Substitutions in a nanobody against a helix-hairpin-helix protein

The target is a helix-hairpin-helix domain-containing protein from Actinomycetota, and the sequence here may be just one domain of it. The site is mostly helical, mixing hydrophobic and positively charged side chains.

Target sequence: MKKPKKSNQDLDISQAELDRYESLDREWREYGISAPARRALVDAKLYKVSDLRKISQSDLEDLHGMGKSAVARLKVLMNAKKIKFLP

Starting binder, a nanobody (VHH): QVQLQESGGGLVQPGGSLRLSCAASGSISSTYDVGWYRQAPGKQRELVAAIFSNGKTIYADSVKGRFTISRDNAKNTVYLQMNSLKPEDTAVYYCTAINRGTDSEYWGQGTQVTVSS

In silico complex, binder last:
């Protein structure tokens, strides 16, 4: 079974990137954020709820892989911790 | 479509406890994030506690250690146990549910909690 979207034979770099995401997205995994949304957050250098003060809501919503349900959960987390998006 | 009905509010002395209930008219167990918000006079509505569909909970810092959110999926009910109540906890408390699949958001009508000597 050639499971991956990545080309299987030539992508040691792709496995290294998967390992990188897993090393950075622990807080998001704990809250049950979907894998595409976690990759989007890590690519934007957002690793924890407090980092969301570094991005506007519109820019967050425009990230590739960021779905509406992920945004909704992130907003609940932000409200709990009194974190606001950039204006 | 889900309807939410809060109960359990009332008048209580400082240091007392109340248990709020939020009964849902349909299943909220597998695809809903549910929570409690509150709004005091002259203040913006704020999150108190949430329990996500995966079971993870989060609390506002002001209530952490005193309040506990839980859900009973068999009864389609969410609870907020509020201990060590303070006058600052006085507010209307609203139950919420957000469907993760459709992004539909539902709110109850609210129940008043008053903490006063």
């Amino acid at each position: 079974m050639k499971k991956p979207k990545k080309s299987n034979q030539d992508l040691d770099i792709s496995q290294a990137e998967l390992d990188r995401y897993e090393s950075l997205d622990r807080e998001w995994r704990e809250y049950g954020i979907s894998a595409p949304a976690r990759r989007a957050l890590v690519d934007a250098k957002l690793y924890k709820v407090s980092d969301l003060r570094k991005i506007s809501q519109s820019d967050l919503e425009d990230l590739h892989g960021m779905g509406k349900s992920a945004v909704a959960r992130l907003k609940v987390l932000m409200n709990a911790k009194k974190i606001k998006f950039l204006p | 479509q889900v309807q939410l009905q809060e109960s359990g509010g009332g008048l209580v002395q400082p240091g007392g406890s109340l248990r709020l209930s939020c009964a849902a008219s349909g299943s909220i167990s597998s695809t809903y994030d549910v929570g409690w918000y509150r709004q005091a006079p002259g203040k913006q509505r704020e999150l108190v506690a949430a329990i996500f569909s995966n079971g993870k909970t989060i609390y506002a810092d002001s209530v952490k250690g005193r309040f506990t959110i839980s859900r009973d999926n068999a009864k389609n009910t969410v609870y907020l146990q509020m201990n060590s109540l303070k006058p600052e906890d006085t507010a209307v408390y609203y139950c919420t549910a957000i469907n993760r699949g459709t992004d539909s958001e539902y709110w109850g009508q609210g129940t008043q909690v008053t903490v006063s000597s």

Numbering runs sequentially along each chain, not by an antibody scheme. Nothing here comes from an assay: all structures and effects on binding are model predictions.

At the start, binder CDR2 residues F52, K56 and I58 and framework residue L47 cover a target patch comprising Y31, V76, L77, N79 and A80. Target R73 forms a salt bridge with binder D33 and a hydrogen bond with binder S53. Binder E46 pairs with target K82, and CDR3 meets target K68 and S69. This design is the first lead, and each candidate is built on and compared with the current lead.

If the binder carried F52L in CDR2, would its binding get stronger? Prediction: No, it would weaken. F52 rests against target Y31, R73, V76 and L77, while the smaller leucine reaches only Y31 and R73. Binder I58 and D103 lose contacts too, so the ring may help seat the wider interface.

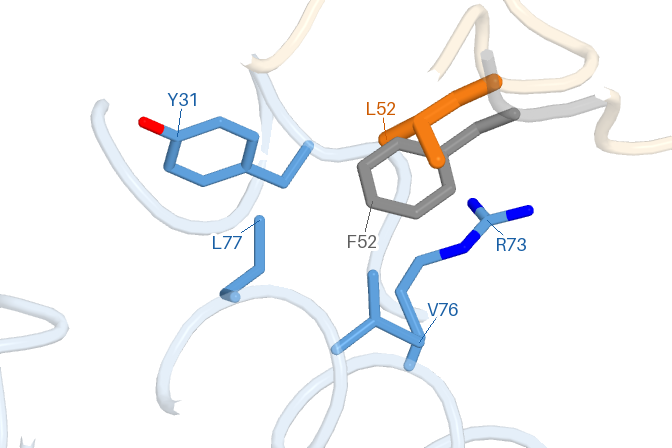
F52L beside target Y31, R73, V76 and L77, with the old side chain gray, the new one orange and target residues blue. Only one of the repeated predictions is pictured each time, with dashes for its possible hydrogen bonds; the text goes by what most predictions agree on, which may be fewer bonds.

Say we engineer N54A and Y59V into CDR2. Gain, loss, or no real change? Prediction: A large loss. In the current lead, N54 brushes target E30, Y31 and G32, and Y59 grazes target A80. The candidate cannot be placed reliably on the target, and those faint contacts explain neither the loss nor which substitution causes it.

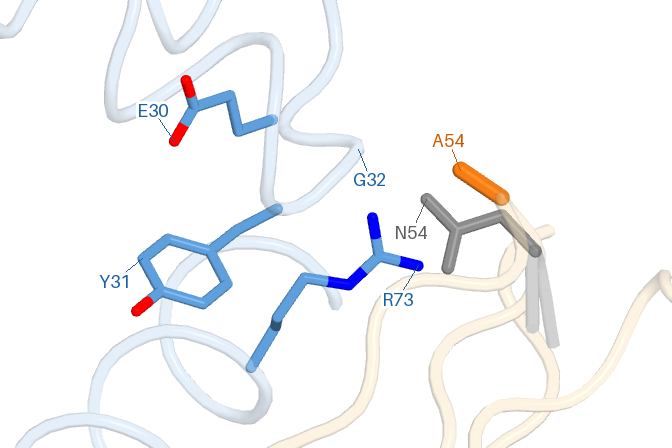
N54A with target E30, Y31, G32 and R73.

Would Y59F strengthen the binder's grip? Prediction: No, binding stays roughly where it is. Either ring only skims target A80, so the tyrosine hydroxyl seems dispensable. The current lead keeps Y59.

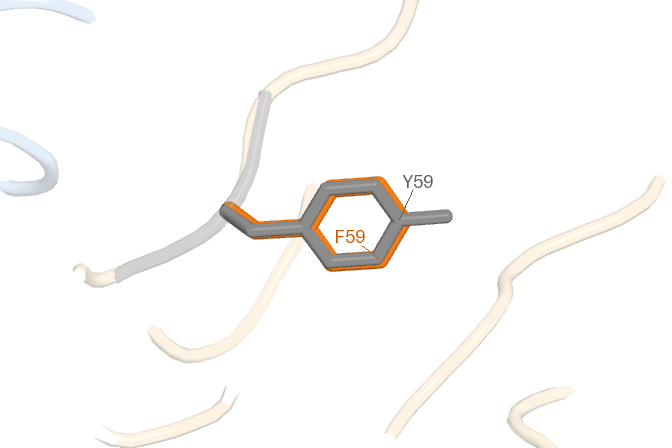
Y59F, with no target residue close enough to draw.

What's the verdict on S53A in CDR2? Prediction: Unfavourable, with much weaker binding. Alanine lacks the hydroxyl that hydrogen-bonds to target R73, and no dependable complex emerges. That bond probably helps anchor the loop.

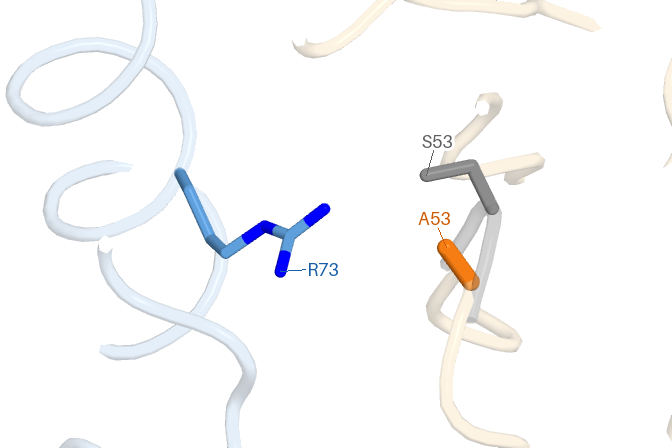
S53A with target R73.

Claim: the N54R candidate binds better than the current lead. Agree or disagree? Prediction: Disagree; it binds far worse. Asparagine lies lightly against target E30, Y31 and G32, whereas with arginine the binder's placement is uncertain. A long, positive side chain may fit poorly so near target R73.

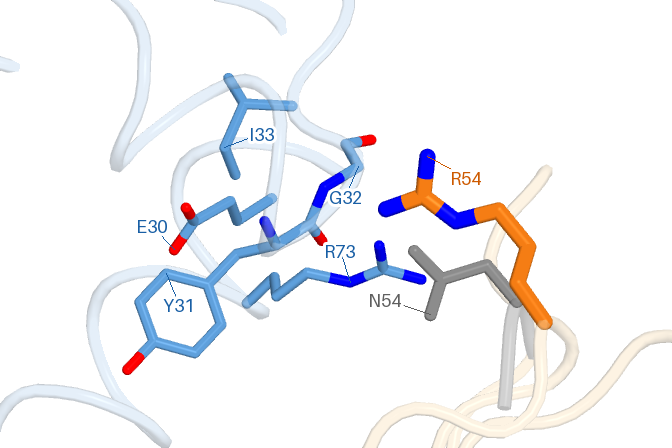
N54R laid onto the earlier design's pose, with target E30, Y31, G32, I33 and R73.

If the binder carried F52E, would it bind more tightly? Prediction: No, binding would weaken sharply. The ring spanning target Y31, R73, V76 and L77 is gone, and the model finds no convincing arrangement. Burying a charge on this largely hydrophobic patch is probably costly, even beside an arginine.

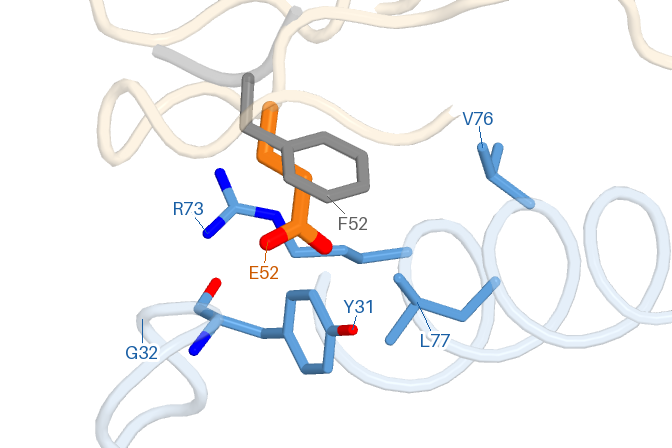
F52E laid onto the earlier design's pose, with target Y31, R73, V76 and L77.

Say we introduce Y59E. Gain, loss, or no real change? Prediction: No real change. Glutamate, like tyrosine, hardly meets target A80, which suggests that this position is peripheral enough to tolerate a charge. The starting design remains the current lead.

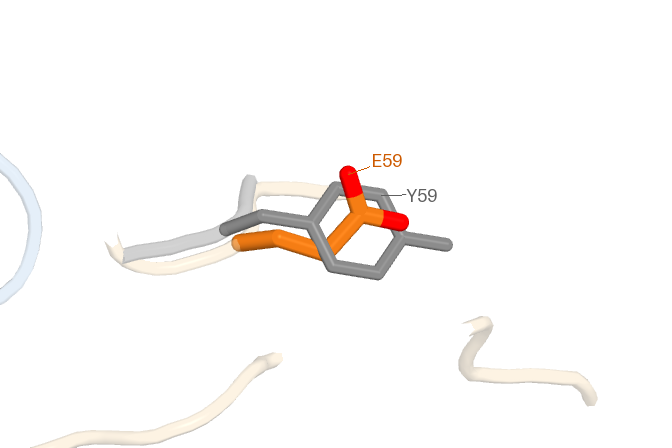
Y59E, with no target residue near enough to show.

Would I58V in CDR2 tighten the grip? Prediction: Yes, it strengthens binding. Valine keeps isoleucine's packing against target Y31 and L77 but gives up A80. Lost contact does not itself explain a gain, though the shorter side chain may settle more comfortably. I58V is carried forward.

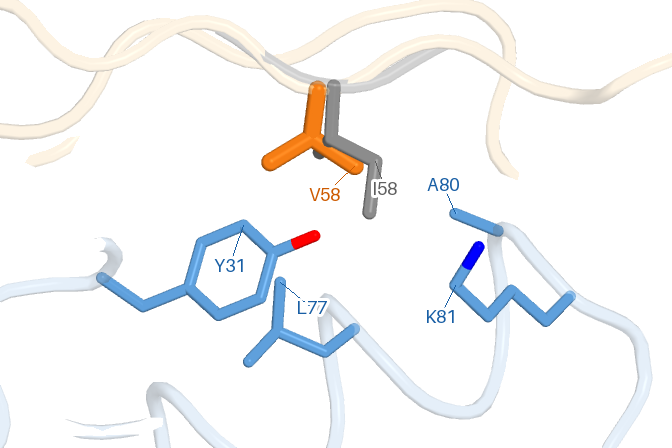
I58V with target Y31, L77, A80 and K81.

What's the verdict on R100Q with D103E, both in CDR3? Prediction: Favourable; binding improves. R100 hydrogen-bonds to the backbone of target S69 and presses on S69 and R73, bringing two positive charges together. Neutral Q100 only grazes those residues. E103 packs against target K68, which the shorter D103 scarcely reaches in the I58V design. Less repulsion, longer reach or both may be responsible, and both substitutions join the current lead.

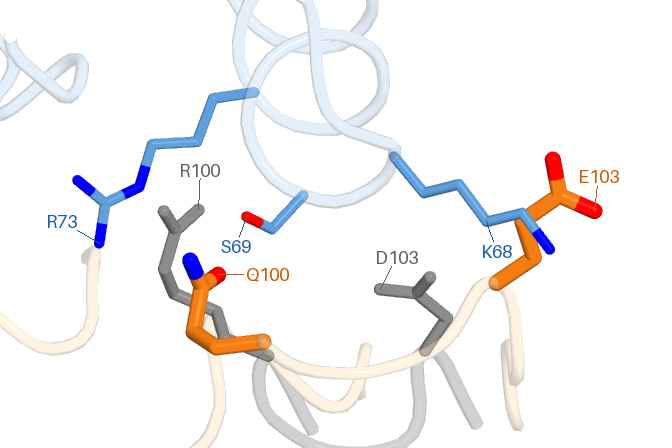
R100Q and D103E with target K68, S69 and R73.

Claim: V58E improves on the current lead. Agree or disagree? Prediction: Disagree; it binds much worse. Where valine packs against target Y31 and L77, glutamate keeps L77, hydrogen-bonds to Y31 and forms a salt bridge with K81. However, binder F52 loses its contact with target Y31. The new polar bonds apparently cannot replace the hydrophobic fit.

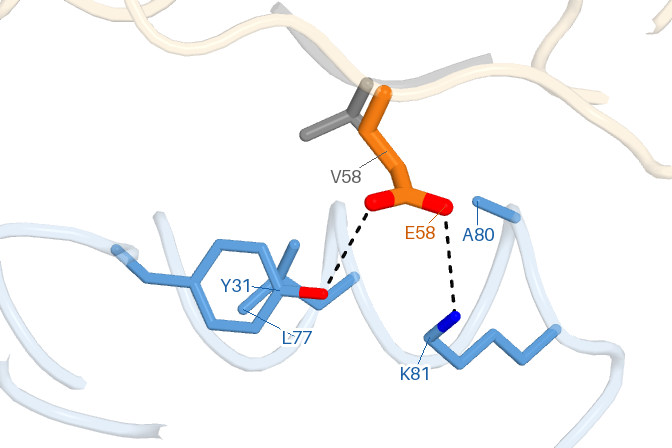
V58E with target Y31, L77, A80 and K81.

If the binder carried V58I and Q100R, would binding get stronger? Prediction: No, it would weaken instead. Isoleucine trades valine's contact with target Y31 for A80, while arginine regains its bond to the target S69 backbone and its closeness to positive R73. Either reversal could contribute, and E103 without V58 and Q100 falls short of the current lead.

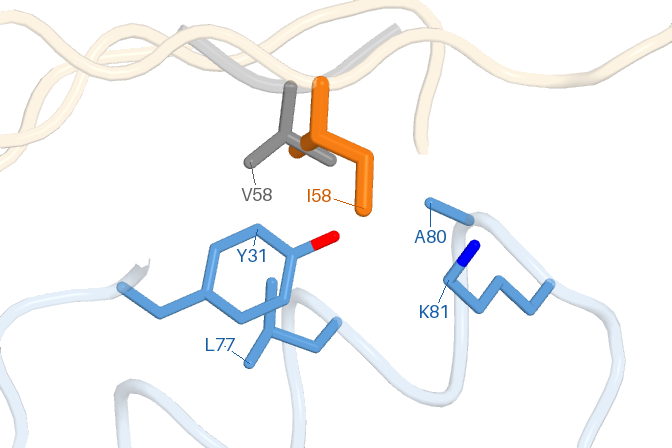
V58I with target Y31, L77, A80 and K81.

Say we build in Q100W. Gain, loss, or no real change? Prediction: Loss. Glutamine lightly touches target S69 and R73, whereas tryptophan lies against S69 and A72, and binder D61 gains a salt bridge with target K81. These added contacts do not account for the decline. Q100 stays.

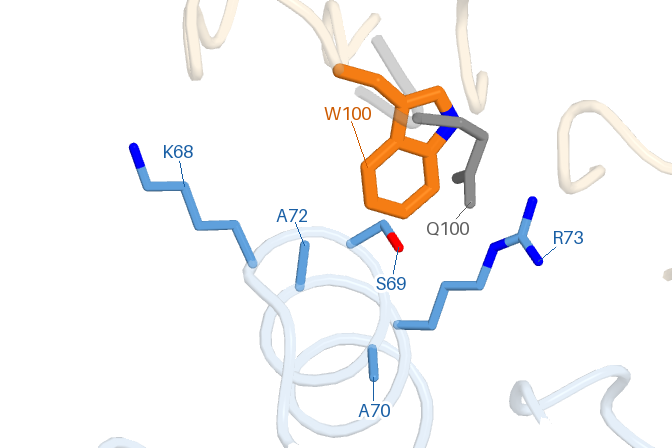
Q100W with target K68, S69, A72 and R73.

Would V58L with Y59V strengthen the binder's hold? Prediction: No, it weakens the hold greatly. Leucine keeps target L77 but leaves Y31 for V76 and A80, and V59 loses tyrosine's faint contact with A80. Leaving Y31 is a plausible cause, but Y59V is never tested alone and may also matter.

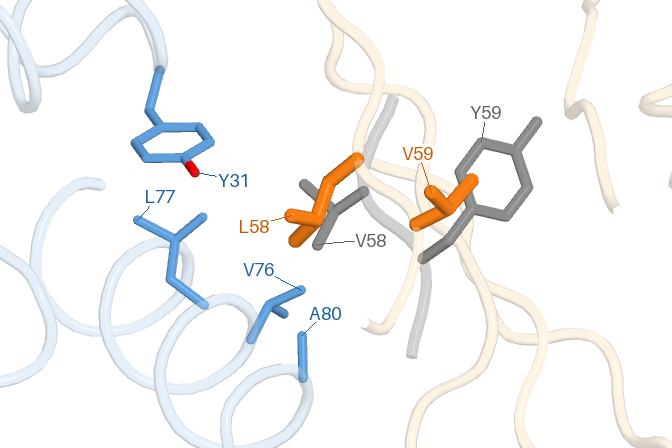
V58L and Y59V with target Y31, V76, L77 and A80.

What's the verdict on F52Y? Prediction: Unfavourable, with weaker binding. Tyrosine retains target Y31, R73 and V76 and adds a hydrogen bond to the R73 backbone, but loses L77. Accommodating the hydroxyl may cost more than the bond returns.

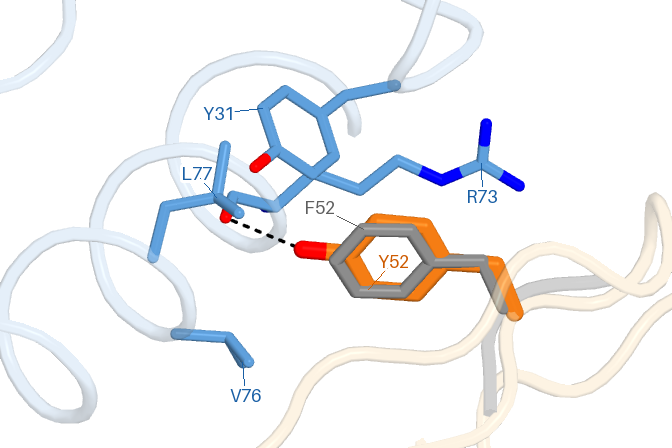
F52Y with target Y31, R73, V76 and L77.

Claim: I98F in CDR3 makes a better binder than the current lead. Agree or disagree? Prediction: Agree, it binds better. Isoleucine only just reaches target A72, while phenylalanine sits against both S69 and A72. The ring probably fills space above these small residues. I98F enters the current lead.

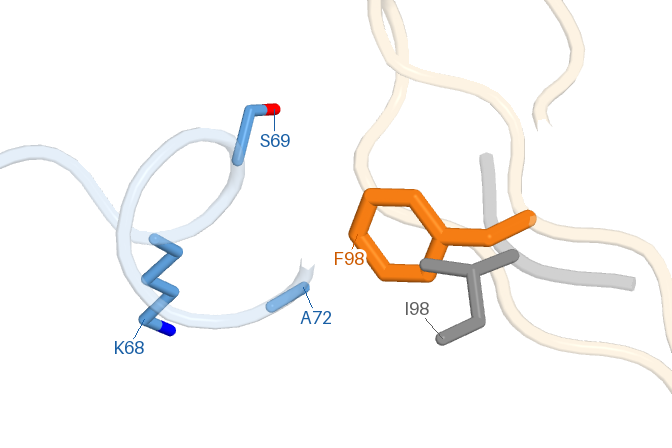
I98F with target K68, S69 and A72.

If this updated binder carried F52L, would its binding get stronger? Prediction: No, it would stay about the same. Leucine again keeps target Y31 and R73 and loses V76 and L77, but now no contacts disappear elsewhere. The accumulated substitutions may make the interface less dependent on the ring. F52 is retained.

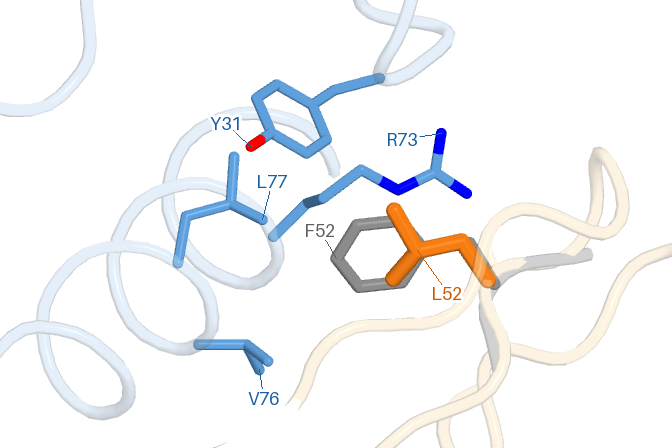
F52L with target Y31, R73, V76 and L77.

Say we engineer in N54D. Gain, loss, or no real change? Prediction: A large loss. Aspartate exchanges asparagine's light contacts with target E30, Y31 and G32 for a salt bridge with R73. Binder K56 gains contact with target G32, while binder F52 loses target Y31. The new charge may pull CDR2 out of place, and the other changes at position 54 also fit a role for asparagine in shaping the loop.

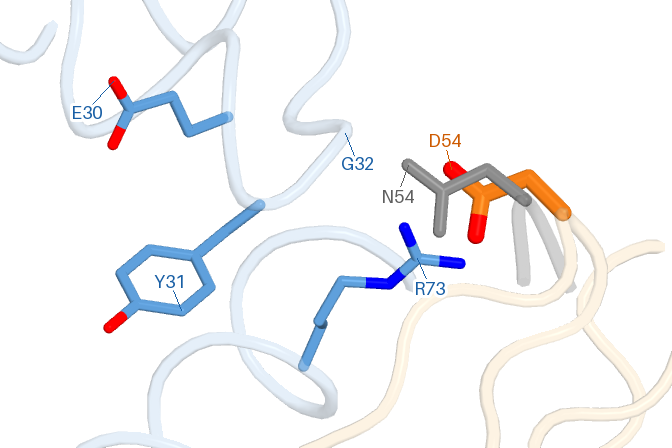
N54D with target E30, Y31, G32 and R73.

The best design overall carries I58V, I98F, R100Q and D103E. It is predicted to bind far better than the start, with a confidently modelled interface.

Final sequence: QVQLQESGGGLVQPGGSLRLSCAASGSISSTYDVGWYRQAPGKQRELVAAIFSNGKTVYADSVKGRFTISRDNAKNTVYLQMNSLKPEDTAVYYCTAFNQGTESEYWGQGTQVTVSS

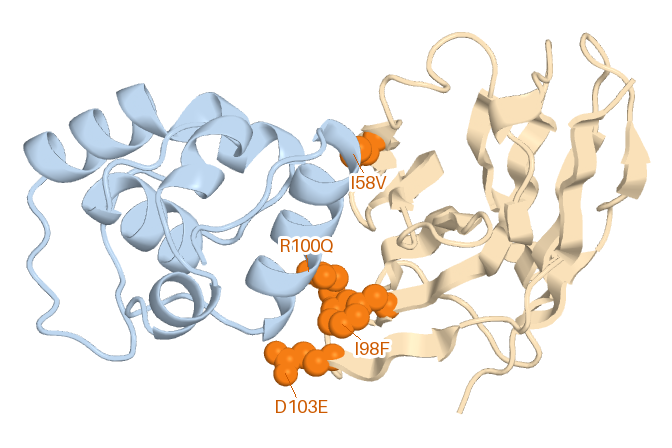
The final complex, with the target pale blue, the binder pale orange and side chains that differ from the start as orange spheres.

Against this target, the predictions favour hydrophobic cover for its Y31, V76 and L77, from phenylalanine at binder position 52 and compact valine at 58. Leucine at 52 is tolerated only in the improved design. Around target R73, they favour keeping the binder's S53 hydroxyl and neutral N54. Binder D33, E46 and L47 supply salt bridges and packing at both start and finish, although no candidate tests them.

In CDR3, the predictions favour an aromatic ring at 98 over target S69 and A72. They also favour the pairing of Q100, which hydrogen-bonds to target S69 in the final model, with E103 against target K68. They argue against glutamate at 52 or 58, tyrosine at 52, tryptophan at 100 and changes that loosen packing on target Y31, even when a new salt bridge comes in exchange.